# Designing a minibinder for Peptidase E

Our target is bacterial Peptidase E.

Target sequence: MDRQIIAIGGGGFGRHPGTGIIEKYILQQSDKEKPNICFIPTATGDSDSYIVSYYTTLNKLNCKPTHLDFFKRTTDLEKLIKEQDVIFVGGGNTKSMLSVWKEWGLDTILKKAYMEGTIMSGVSAGAICWFEKGVTDSWVDKLNVMECLNFTRGNCCPHYDEEAERKPSLLKFINENLLSDCYAIDGGCAVHIKNDELYKAISFKNGKNTYLVRKENGKVNEVPLPRINIS

Starting binder: GAATGSEAVRQLFDEVEEDPDVTAAIGDAFDEDGDESDNEAYDAFLRFLIDIVDELKRDPDLSDEDRAFLDLLRRLAARILAR

Predicted complex (target, then binder):
């Protein structure tokens, strides 16, 4: 079974419900005709509006959508996750989300599902959480490097073109050896990781890219990845 | 087929997608980081959603699965409006 992660730099149903282009790409990676997909909105504290936006978009697509609540009566987590073909993790506060997941053991349950071929996906917090480290503004009023779940090697910086401090901060973090090789993902773009390797870099929005940013011979370089355009 | 889930629920969201004022109101009410905001157009959408849900629930042939989903949507919308 292939191990897959689809990490989105920004966009999707949380910003533009109803378009479904990003979500359709994710669903098409399943070999199921009508995949079971579960939205995990923990990073927003299970925001009701985010859940409405999720269903507004996903009920139009060929899938069986559900979501996971932590701040209401919680179901059998292991059973729920085992039934899913696709997991989608929403944006919000990464540090708060991972703290809740660790307390409930969801991180371990998701790791088992990932190793068994369940497709992991997400935007912002839900993009970075799968990697070794991510660039986040989860605490204090600045960007930080945060240790994440390490389902796959490498590091991730979402919103790369959407916030002025993202690029300078990432270059600084890499120059200071706080991060190694990092996928820097513009809004409207994704990296698709398969079996710990970059499978595709996808742009859903004209003129937007994903980059590999790394230190080579003492110099930080930003190299655009060859991309597939989907619109 | 049985794989479609709910025709009534899908029809509801198809009608929502076709109305650009409603689609814009949904997008304005929620950003990617999950911050909620007050929005008269979004509140009107939520009341419209509740009305449609209540209409759809009058169908005696509605499956238990569709009824549970409509109940979920109604509960979410009511909770948002009560904020």

However plausible they look, the structures and binding effects here are computed, not measured.

## 1. F30→I + E36→P

We begin with two loop substitutions, F30→I + E36→P, and the modelled interaction gets stronger. The starting binder cannot be placed reliably on the target. Now I30 rests against target G14, while P36 grazes target S49. Isoleucine may fit against glycine's exposed backbone, and proline may stiffen the loop, but we cannot separate their effects. Both enter the reference, the best design so far, on which each step builds.

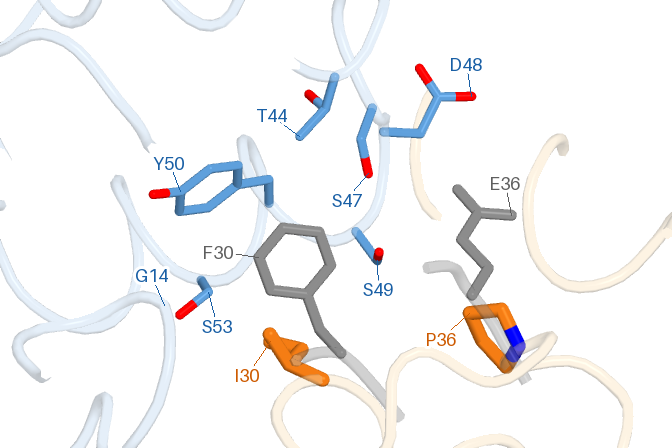
F30→I + E36→P near target G14 and S49, with old side chains gray, new ones orange and target residues blue. Dashes in these pictures mark polar contacts in a single prediction; the text follows the consensus of the predictions, so the two can differ.

## 2. L72→M + L76→V

In helix 4, L72→M + L76→V makes predicted affinity much lower. The reference's L72 lies against target Y55 and H67, and its L76 against target D48, I51 and V52. The variant has no dependable placement. Both replacements are hydrophobic, so shape or reach is probably at issue.

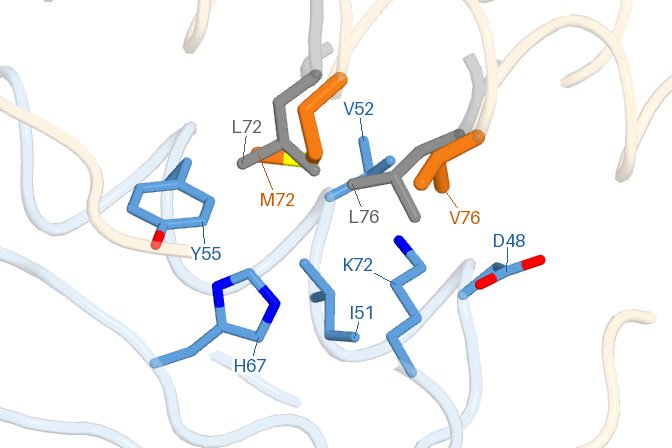
L72→M + L76→V beside target D48, I51, V52, Y55 and H67.

## 3. F13→H

With F13→H alone, in helix 1, the modelled interaction gets far weaker. Phenylalanine covers Y55, T56 and N59 on a target helix; with histidine, docking becomes uncertain. This patch apparently prefers the larger, nonpolar ring.

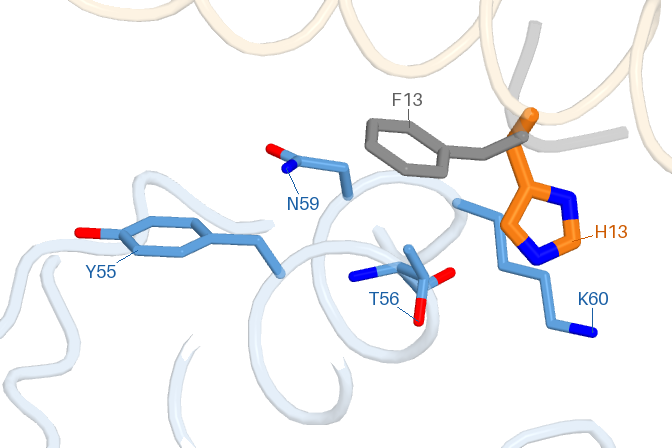
F13→H facing target Y55, T56, N59 and K60.

## 4. A3→L + F13→R

Next comes A3→L + F13→R, and predicted affinity is far lower. A3, in the binder's opening loop, only brushes target N59, whereas F13 sits firmly against the target helix. No reliable complex emerges. I suspect the exchange of a ring for a flexible, charged chain, though L3 may contribute.

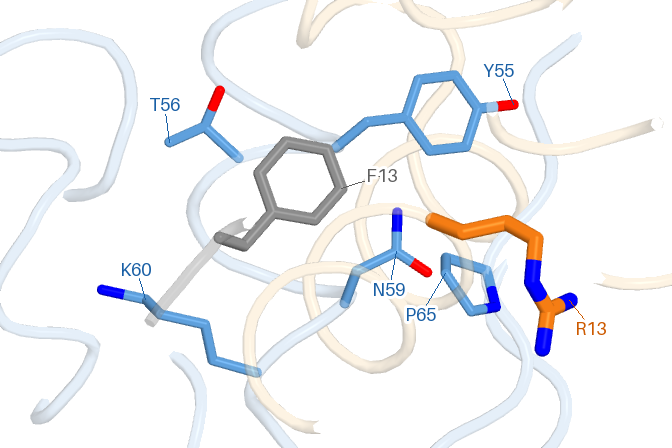
F13→R overlaid on the reference pose, near target Y55, T56 and N59.

## 5. D31→W + Y42→T

The modelled interaction weakens sharply with D31→W + Y42→T. In the reference, loop residue D31 skims target G14 and R15, and Y42 in helix 3 leans on target S49. The variant's position is unresolved. Tryptophan could crowd the loop, or threonine could fall short of the serine.

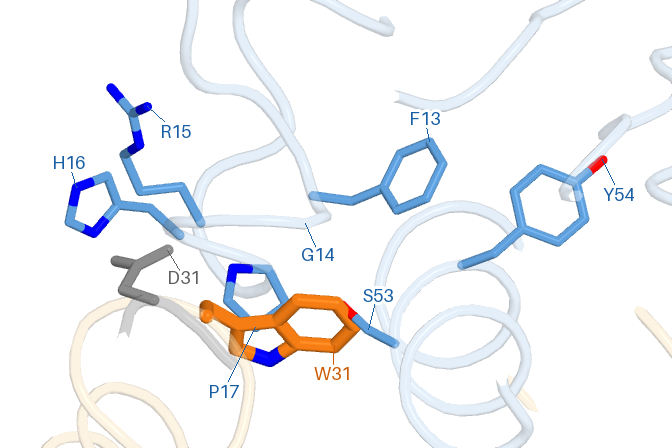
D31→W overlaid on the reference pose, near target G14, R15 and H16.

## 6. F13→R + R79→I

Pairing F13→R + R79→I gives much lower predicted affinity, and no trustworthy placement. Besides the ring in helix 1, we remove helix 4's salt bridge from R79 to target D48. Any relief of repulsion between R79 and target K72 seems too small to compensate.

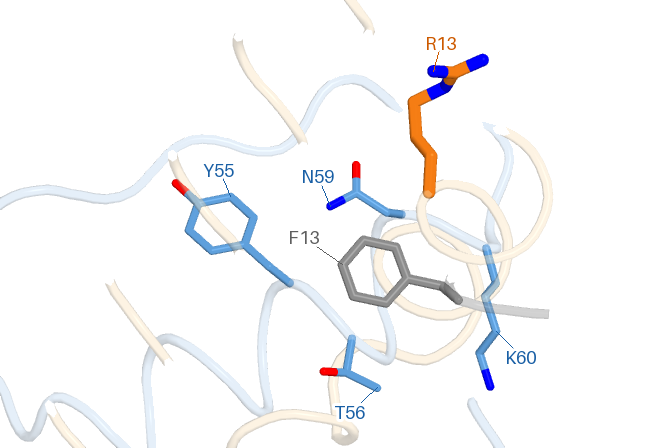
F13→R superimposed on the reference pose, with target Y55, T56, N59 and K60.

## 7. E17→D

Shortening a helix 1 side chain, E17→D, leaves predicted affinity essentially unchanged. Either acid touches target K60 and forms a salt bridge with it, which probably explains the tolerance. Binder R79 also settles against target D48, without evident benefit. The reference stays as it is.

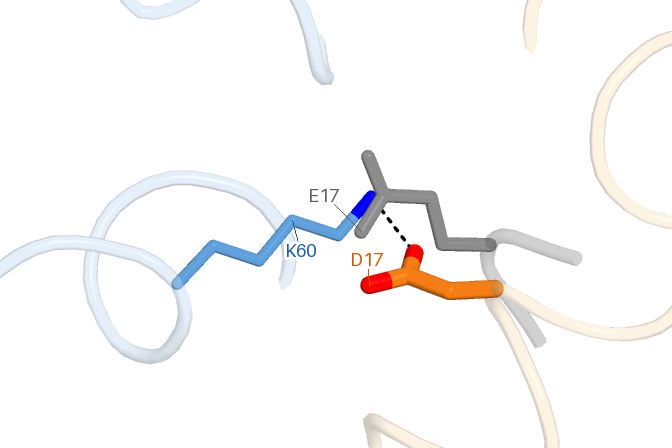
E17→D beside target K60, with the old binder laid onto the new pose.

## 8. F69→V + I80→N

Back in helix 4, F69→V + I80→N greatly weakens the modelled interaction. The reference puts F69 against target Y55 and N59, and I80 against target D48 and S49. The variant cannot be docked convincingly. Shrinking one side chain and making the other polar could each cost hydrophobic packing.

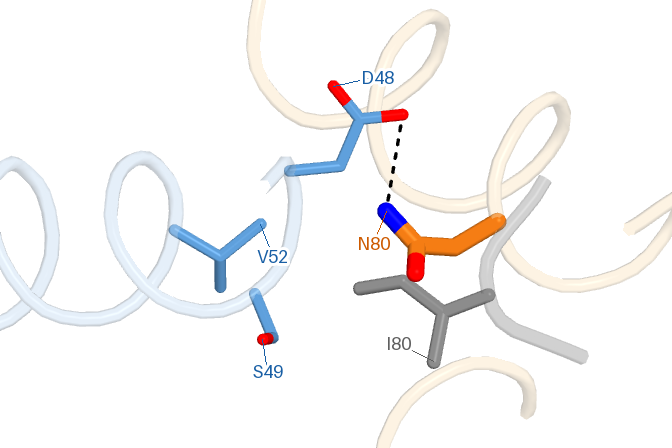
I80→N near target D48, S49 and V52.

## 9. Y42→F + I80→L

What about Y42→F + I80→L? Predicted affinity is again far lower. Both original residues touch target S49, and without them the binding arrangement is uncertain. We have only removed a hydroxyl and moved a branch point, so at least one of these details seems to matter.

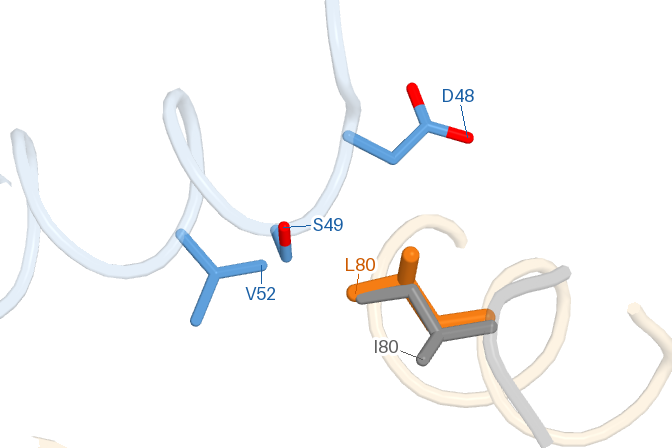
I80→L beside target D48, S49 and V52.

## 10. A3→L + I30→F

With the loop substitutions A3→L + I30→F, the modelled interaction gets weaker. We replace an alanine grazing target N59 and the isoleucine resting on target G14. Like the starting binder, which also has F30, this variant lacks a reliable placement. That hints at a preference for isoleucine, although L3 clouds the comparison.

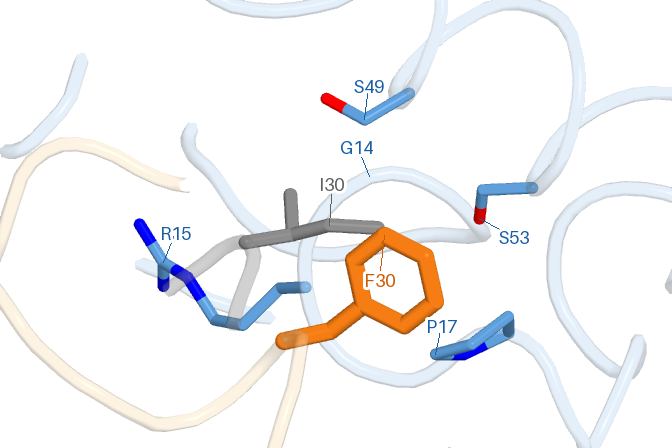
I30→F overlaid on the reference pose, near target G14, R15 and S49.

## 11. E17→D + F45→W

Now E17→D + F45→W gives higher predicted affinity. D17 keeps the salt bridge to target K60, though not the packing, and W45 in helix 3 meets target V52 as phenylalanine does. The binder shifts, bringing P36 against target S49 and letting Y42 hydrogen-bond to that serine. Since E17→D alone is neutral, the larger ring probably drives the gain, perhaps by reseating the binder. We carry both forward.

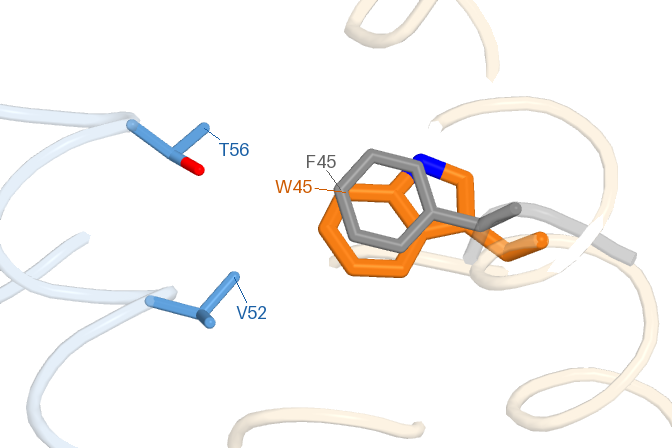
F45→W beside target V52 and T56.

## 12. E55→R

A charge reversal in helix 3, E55→R, makes the modelled interaction much stronger. Yet neither side chain has a lasting contact with the target. Elsewhere, binder F13 reaches target K60, and binder D28 rests against target R15 and hydrogen-bonds to the backbone of target H16, while binder P36 eases off target S49. The contacts do not explain how R55 brings this about. It joins the reference.

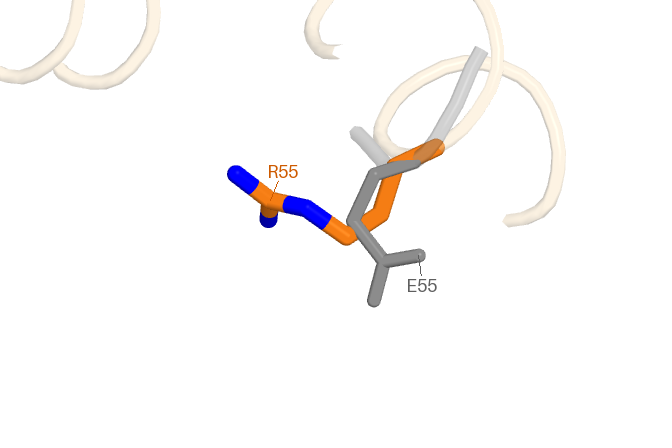
E55→R, with no target residue close enough to be drawn.

## 13. L72→W + I80→T

Predicted affinity drops steeply with L72→W + I80→T in helix 4. By now L72 only skims target Y55 and H67, while I80 still sits against target D48 and S49. The variant finds no convincing position. Tryptophan may be too bulky, or threonine too small and polar.

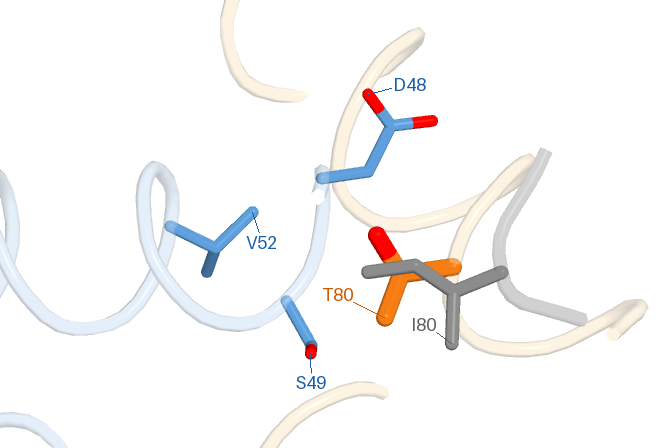
I80→T near target D48, S49 and V52.

## 14. P36→L + Y42→F

This step, P36→L + Y42→F, leaves the modelled interaction far weaker. Leucine grazes target S49 much as proline does, but F42 can only lean on the serine to which Y42 hydrogen-bonds. Binder L72 gains packing against target Y55. However, binder D28 loses its new contacts with target R15 and H16, and binder A29 loses a backbone hydrogen bond to target G14. As in step 9, the missing hydroxyl is a suspect, but so is a looser loop.

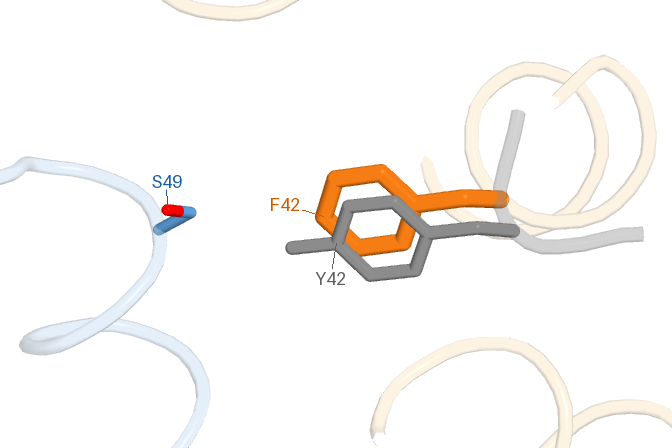
Y42→F beside target S49.

## 15. D17→Y + R79→N

For D17→Y + R79→N, predicted affinity comes out much lower. The salt bridges to target K60 and D48 both disappear. Instead, Y17 touches target P17, G18 and T56, hydrogen-bonding to the last, and N79 hydrogen-bonds to target D48. The binder shifts: its F13 leaves target Y55 and N59, and its E32 hydrogen-bonds to target H159 but nears the like-charged E162. The new contacts apparently cannot replace the lost ones.

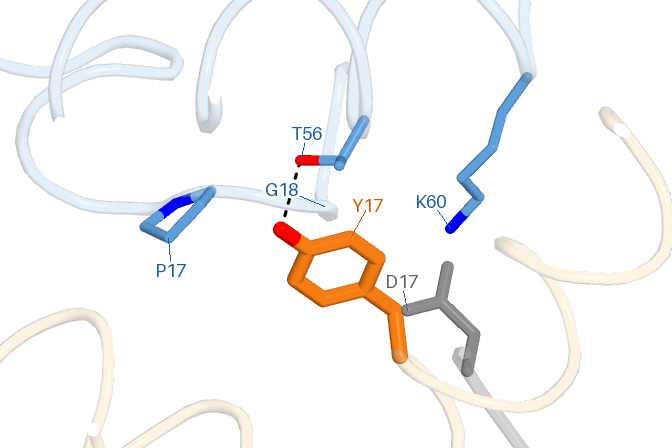
D17→Y among target P17, G18, T56 and K60.

## 16. D28→S + F69→Y

With D28→S + F69→Y, the modelled interaction becomes much weaker. The reference's loop residue D28 forms a salt bridge with target R15 and a hydrogen bond to the target H16 backbone, while its F69 meets target Y55. The variant has no reliable placement. Serine gives up charge and reach, and tyrosine may bury an unpartnered hydroxyl; either could be responsible.

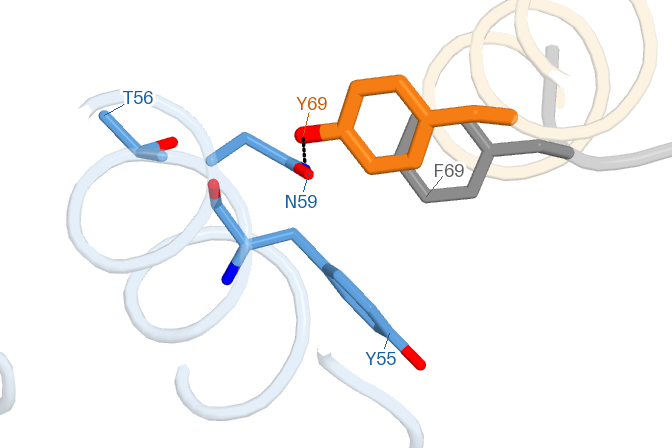
F69→Y near target Y55, T56 and N59.

## What this target wants

The best design comes from step 12 and carries F30→I + E36→P + E17→D + F45→W + E55→R. Its predicted affinity is far higher than the starting binder's.

Final sequence: GAATGSEAVRQLFDEVDEDPDVTAAIGDAIDEDGDPSDNEAYDAWLRFLIDIVDRLKRDPDLSDEDRAFLDLLRRLAARILAR

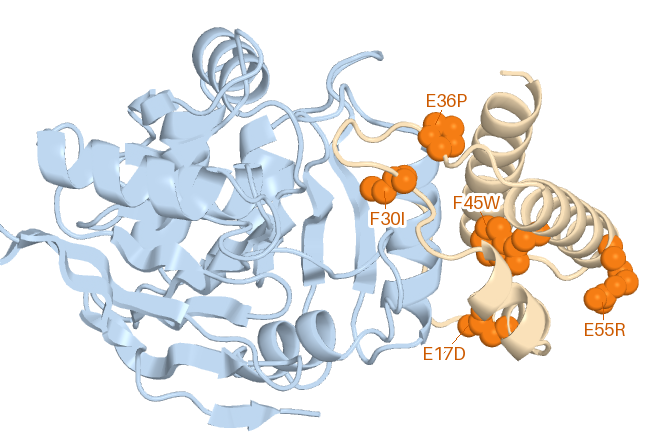
The final complex, with the target pale blue, the binder pale orange and side chains that differ from the start as orange spheres.

The predictions favor hydrophobic side chains along the target helix: binder F13 and F69 against target Y55, a large W45 and L76 against target V52, and I80 against target D48 and S49. Around these, they favor complementary charges, with an acid at binder position 17 for target K60, binder D28 for target R15, and binder R79 for target D48.

They also favor a binder loop containing I30 and P36, with the A29 and I30 backbones hydrogen-bonded to target G14, and a tyrosine at 42 to hydrogen-bond with target S49. Binder R55 helps in the model without steady contact.

The clearest thing to avoid is a polar replacement for binder F13. Removing salt bridges, dropping the Y42 hydroxyl or reshaping helix 4's hydrophobic residues also accompanies lower predicted affinity, though that evidence comes from paired substitutions.